The starting design is a 68-residue, three-helix minibinder directed at a STAS domain-containing protein from Streptomyces.

Target sequence: MDDGGDDFSSEDARLPADVAVTVSHETPGTCVIEARGEFDLSTVAPLSDALAEAARTHSRVVLDASGIRFGDSSLLNLLLRVHRTTDLRIAAPGHQLRNLFAITGADTVLVVRDSVRSAEQD

Starting binder sequence: SDEGLLRVVIAAAAGRAGDKEAREFMKRVLQKPLSELTEEEREKIERYGEKYREKYPDEYEELKELLQ

The two are predicted to dock like this:
């Protein structure tokens, strides 16, 4: 992790990487995080931070994965770790991410839903 | 257990930042049904997975645990 980092130097550093992570909306019990782009070791930290903060403040976290174009083992590790400690729901993953889940068996562990609406419901 | 280990090897072969060739290869193969992978593609997935395990053994063990 030597080139990623806690030293995103911050201010107006060039952010418009190919990833974006935002809080889409929230209710007292649920926080919906939207992620877009390609997530790997060098880009996953903002999502990790957002999921951790959402989990501290809400009992349910919904990841809107509809904009995630690619994820590798760094993303998978993050999602599995959050799942172990939080009611995490993965909404609307694209074809590539669904295949990653299927090939690794993570779809038998993670809670995956077809839409954000359904992930917010039981 | 052998199936569990295979899943971890495949997850590791999904690539890791810093190996652009592996990343692009995995992006292509994850776009198609697993039944359509050729023998060469399966062997390459296994090689990338072993490379990952050797370079990042703690992450490999964590994935193995988390996928159980």
């Amino acid at each position: 992790m030597d080139d990623g980092g806690d030293d995103f130097s911050s201010e107006d550093a060039r952010l418009p990487a190919d990833v974006a992570v935002t809080v889409s909306h929230e209710t007292p019990g649920t926080c919906v995080i939207e992620a877009r782009g390609e997530f790997d070791l060098s880009t996953v930290a903002p999502l990790s931070d957002a999921l951790a903060e959402a989990a501290r403040t809400h009992s349910r976290v919904v990841l809107d994965a509809s904009g995630i174009r690619f994820g590798d083992s760094s993303l998978l590790n993050l999602l599995l770790r959050v799942h172990r400690t939080t009611d995490l729901r993965i909404a609307a993953p694209g074809h590539q991410l669904r295949n990653l889940f299927a090939i690794t068996g993570a779809d038998t562990v993670l809670v995956v839903r077809d839409s954000v609406r359904s992930a917010e419901q039981d | 257990s052998d199936e569990g280990l295979l899943r971890v090897v495949i997850a590791a072969a999904a690539g890791r930042a810093g190996d652009k060739e592996a990343r692009e290869f995995m992006k292509r193969v994850l776009q198609k049904p697993l039944s359509e992978l050729t023998e060469e593609e399966r062997e390459k997935i296994e090689r990338y997975g072993e490379k990952y395990r050797e370079k990042y053994p703690d992450e490999y063990e964590e994935l193995k645990e988390l996928l159980q």

The binder's third helix lays Leu63, Leu66 and Leu67 against a largely helical target surface that includes Leu76, Asn77, Leu80, Arg84 and Ala106, while binder Glu62 forms a salt bridge with target Arg81. On the second helix, Arg23 and Lys27 pair with the target's acidic Glu38/Asp40 patch and rest on its Phe70. Binder Leu30, Gln31 and Leu34 follow the target helix from Gln96 to Ile103, and Arg16, on the first helix, leans on target Leu41.

All structures and outcomes here come from comparing computer predictions, and none is an experimental measurement.

## Mutant 1: A11E

Ala11, in the binder's first helix, only grazes target Ser73. With glutamate there, the mutant comes out far behind in the prediction. No reliable binding arrangement emerges, so contacts cannot explain the result, though a larger, charged side chain may fit poorly in the starting pose.

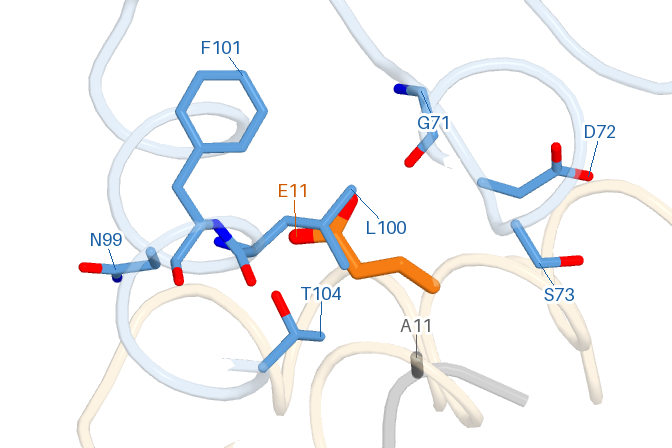
A11E overlaid on the earlier pose, with the old side chain gray, the new one orange and target residues, including Asp72, Ser73 and Leu100, blue. The close-ups each come from a single predicted structure, whose polar contacts are dashed; the discussion ignores those that don't recur across predictions.

## Mutant 2: L30F/L67F

Leu30, in the second helix, contacts target Asn99 and Leu100, while Leu67, in the third, sits against target Leu80, Thr104 and Ala106. Predicted affinity decreases sharply when both become phenylalanine. The binder's placement becomes uncertain. The rings may be too bulky, but neither edit is tested alone.

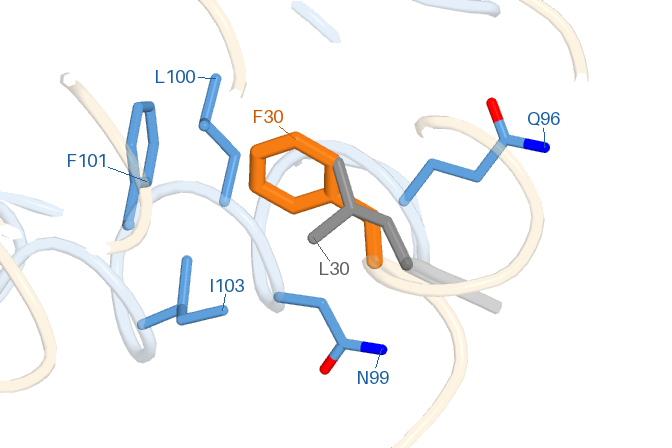
L30F overlaid on the earlier pose, near target Asn99, Leu100 and Ile103.

## Mutant 3: Q31E

Gln31, in the second helix, rests on target Gln96. The glutamate mutant outperforms the starting design in silico and becomes the incumbent, the design on which further edits are made. Glu31 brushes target Arg69, His95, Gln96 and Asn99, and its negative charge plausibly suits the nearby arginine and histidine.

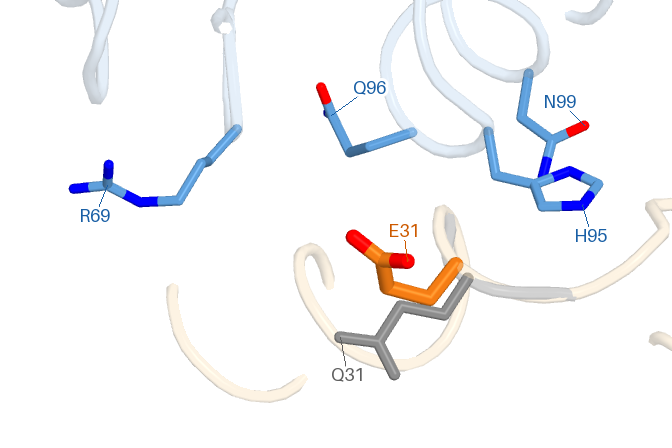
Q31E in the new pose, with target Arg69, His95, Gln96 and Asn99.

## Mutant 4: R23K

In the incumbent, second-helix Arg23 forms a salt bridge with target Asp40. Lysine leaves predicted affinity essentially unchanged, and the edit is not adopted. Lys23 keeps the bridge and lies against target Phe70, suggesting that either positive side chain serves here.

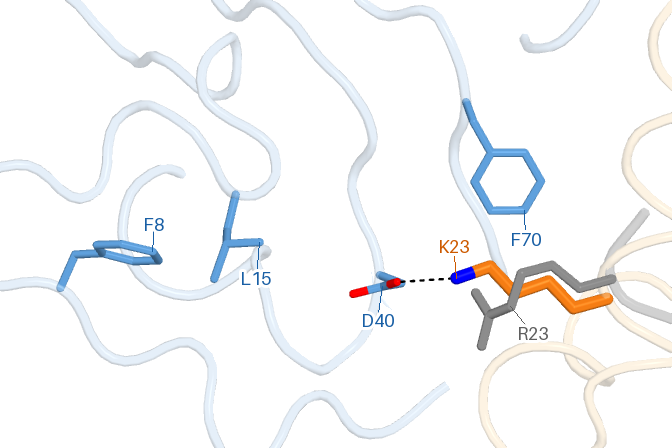
R23K beside target Asp40 and Phe70.

## Mutant 5: I45T

Ile45, in the third helix, has no consistent contact with the target. Predicted affinity is much lower with threonine. No dependable pose is found. One possibility is that the smaller, more polar residue disturbs the packing that holds the binder's helices together.

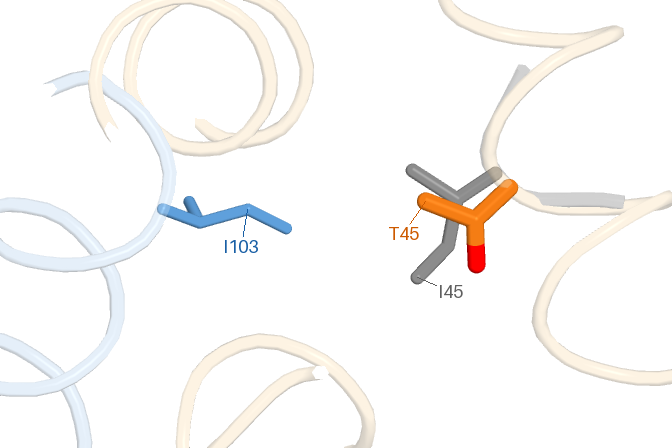
I45T overlaid on the earlier pose, with target Ile103.

## Mutant 6: L66I

Third-helix Leu66 nestles against target Leu80, Arg81 and Arg84. Its isomer isoleucine underperforms badly in silico, leaving the complex poorly defined. Isoleucine is similarly hydrophobic but branches closer to the backbone, which may suit neither the helix nor this surface.

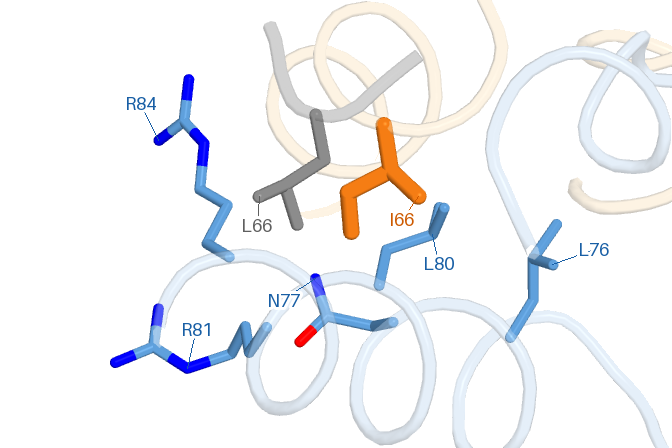
L66I overlaid on the earlier pose, near target Leu80, Arg81 and Arg84.

## Mutant 7: E65S

Glu65, near the end of the third helix, makes only glancing contact with target Arg84. Serine comes out ahead in the prediction, and E65S joins the incumbent. Ser65 forms a backbone hydrogen bond with that arginine, and the pose shifts. Binder Ser1 gains a backbone-to-backbone hydrogen bond with target Ile103 and binder Val8 meets target Leu100, while binder Leu30 and Leu34 lose packing around target Asn99. The gain may owe more to this repositioning than to serine's side chain.

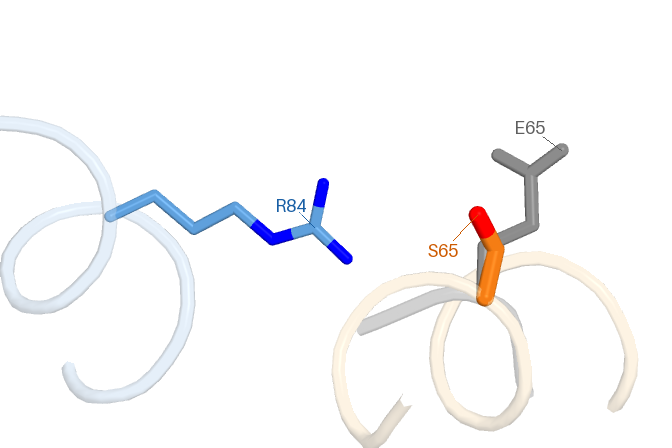
E65S next to target Arg84.

## Mutant 8: R7M/A11E

In the incumbent's pose, neither Arg7 nor Ala11 of the first helix keeps contact with the target. Predicted affinity increases, and both edits are carried forward. Met7 makes no lasting contact, and Glu11 lies near target Asp72, a normally unfavorable pairing of like charges. The benefit may be indirect: binder Arg23 gains a salt bridge with Asp72, and binder Leu34 settles on target Ile103. Since A11E alone falls far behind in mutant 1, its effect seems to depend on the shifted pose or the accompanying edits.

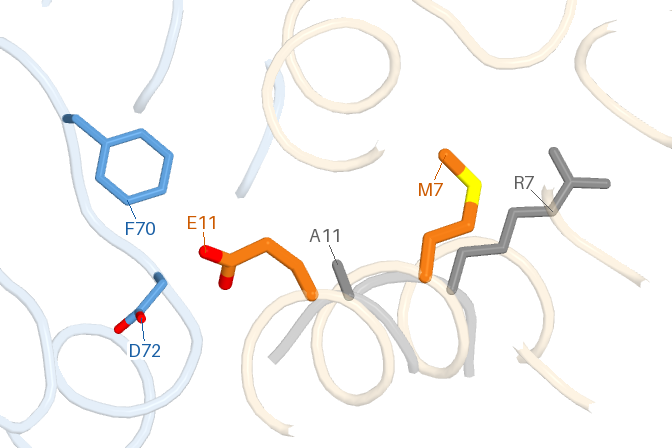
R7M/A11E with target Phe70 and Asp72.

## Mutant 9: A12E

First-helix Ala12 lightly touches target Ser73. The glutamate mutant comes out behind the incumbent in the prediction, although Glu12 gains a hydrogen bond to that serine. The bond may not repay the cost of placing another acid near binder Glu11 and target Asp72.

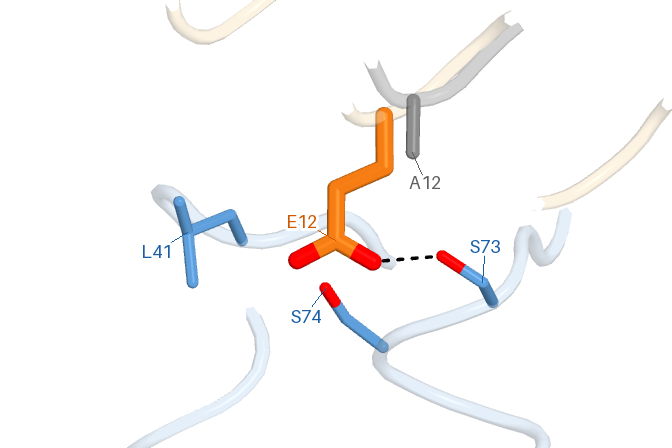
A12E near target Leu41, Ser73 and Ser74.

## Mutant 10: A17S

Ala17, also in the first helix, stays clear of the target. With serine, predicted affinity is lower. Ser17 makes no contact either, but the bonds from binder Ser1 to target Ile103 and from binder Arg23 to target Asp72 are lost, while binder Leu66 gains contact with target Asn77. Serine's weaker preference for helices may subtly alter how the binder sits.

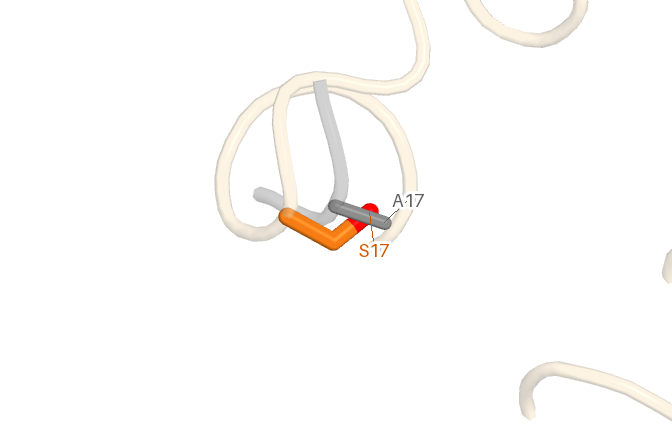
A17S, with no target residue close enough to be drawn.

## Mutant 11: E59D/L66N

On the third helix, Glu59 hydrogen-bonds to target Ser73, and Leu66 lies against target Leu80, Arg81 and Arg84. The double mutant underperforms in silico. Asp59 merely skims target Asn77. Asn66 still touches Leu80 and bonds to Asn77, which loses its bond to binder Glu62. Shorter reach at position 59 or reduced packing at 66 could be responsible.

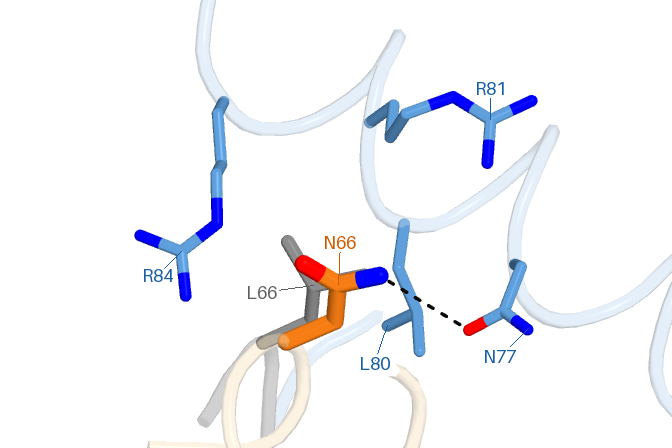
L66N among target Asn77, Leu80, Arg81 and Arg84.

## Mutant 12: R16E/L63Q

First-helix Arg16 leans on target Leu41, and third-helix Leu63 on target Leu76 and Asn77. Predicted affinity decreases steeply. Glu16 loses touch with the target, while Gln63 trades packing for a hydrogen bond to Asn77. Binder Val8, Lys27 and Glu59 also lose interactions. Lost nonpolar contact is a likely cause, though the two edits cannot be separated.

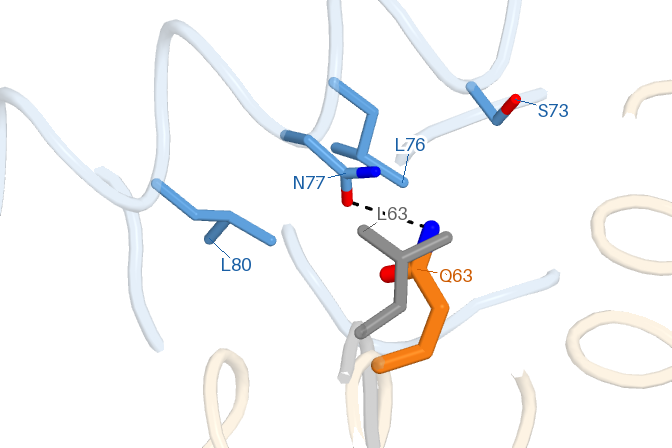
L63Q with target Ser73, Leu76, Asn77 and Leu80.

## Mutant 13: L34S

Leu34, in the loop after the binder's second helix, rests on target Ile103. Predicted affinity is higher with serine, making this mutant the incumbent. Ser34 has no regular target contact, but binder Val8 and Leu30 now meet Ile103, and binder Leu5 reaches target Thr104. Removing the leucine may let the helices settle closer. That apparently outweighs losses at binder Ser1, Lys27 and Glu31, including the lysine's salt bridge with target Glu38.

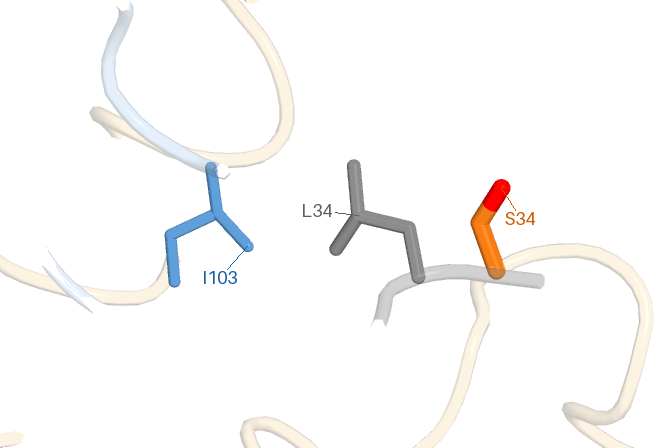
L34S beside target Ile103.

## Mutant 14: E59K

This edit reverses the charge of binder Glu59, the hydrogen-bond partner of target Ser73. In the prediction, the mutant comes out far behind. Lys59 finds no stable partner on the target, probably because its side chain cannot accept a hydrogen bond as a carboxylate does.

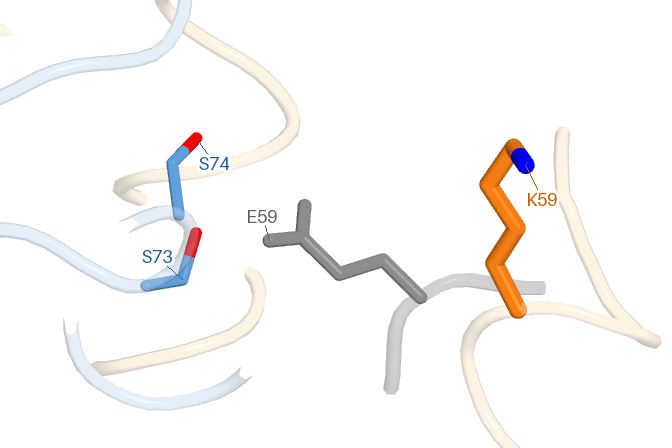
E59K near target Ser73 and Ser74.

## Mutant 15: L63A/L67A

Binder Leu63 covers target Leu76 and Asn77, and binder Leu67, one turn along, covers target Leu80 and Ala106. Trimming both to alanine makes predicted affinity far lower. No convincing complex results, consistent with the third helix needing hydrophobic bulk at one or both positions.

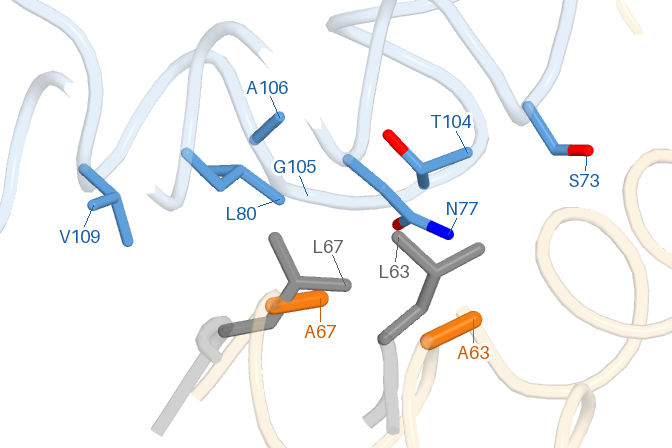
L63A/L67A overlaid on the earlier pose, near target Asn77, Leu80 and Ala106.

## Mutant 16: L63E

Here binder Leu63, which lies against target Leu76 and Asn77, is edited alone. The mutant underperforms by a wide margin in silico. Glu63 hydrogen-bonds to target Ser73, binder Glu59 loses its own bond there, and contacts around binder Leu30 and Glu31 rearrange. A charged group appears to be a poor substitute for leucine on this patch.

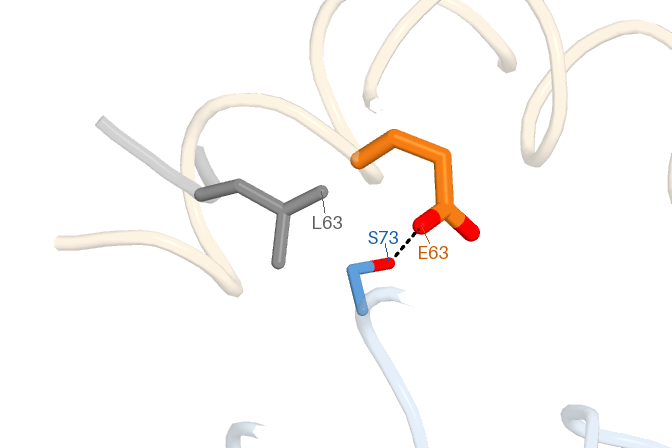
L63E in the new pose, with target Ser73.

## Mutant 17: E59Y

Tyrosine replaces binder Glu59, which hydrogen-bonds to target Ser73. Predicted affinity decreases greatly. Yet Tyr59 presses against that serine and bonds to both its side chain and backbone. Elsewhere, binder Arg23 and Glu62 gain contacts, while binder Leu5 leaves target Thr104. These contacts do not readily explain the drop, and glutamate's charge or shape may matter beyond hydrogen bonding.

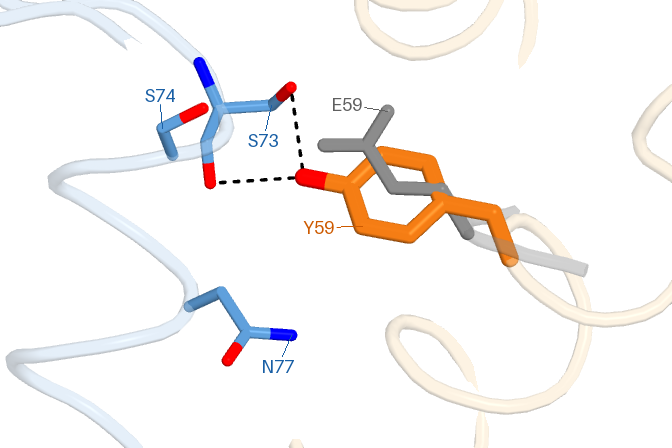
E59Y with target Ser73, Ser74 and Asn77.

## The resulting design

The best design is mutant 13, which carries R7M/A11E/Q31E/L34S/E65S and comes out far ahead of the starting design in the prediction.

Final binder sequence: SDEGLLMVVIEAAAGRAGDKEAREFMKRVLEKPSSELTEEEREKIERYGEKYREKYPDEYEELKSLLQ

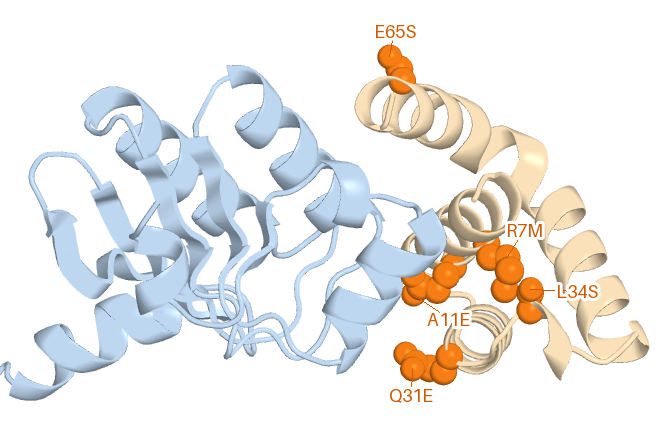
The final complex, with the target pale blue, the binder pale orange and side chains that differ from the start shown as orange spheres.

## What the target wants

The predictions favor leucines at binder positions 63, 66 and 67, covering the target surface around Leu76 and Leu80. Single edits support Leu63 and Leu66, whereas Leu67 is tested only in pairs. Beside them, glutamate is preferred at binder position 59, facing target Ser73, and binder Glu62 pairs with target Arg81. At binder position 23, either arginine or lysine can engage target Asp40.

A second modelled hydrophobic patch joins binder Leu5, Val8 and Leu30 to the target around Ile103 and Thr104. At the edges, the predictions favor binder Glu31 near target His95, and serines at binder positions 34 and 65.

They disfavor trading the third helix's leucine packing for polar contacts, placing isoleucine at 66 or adding an acid at 12. Binder Ala17 and Ile45 are also best kept, even though neither steadily touches the target.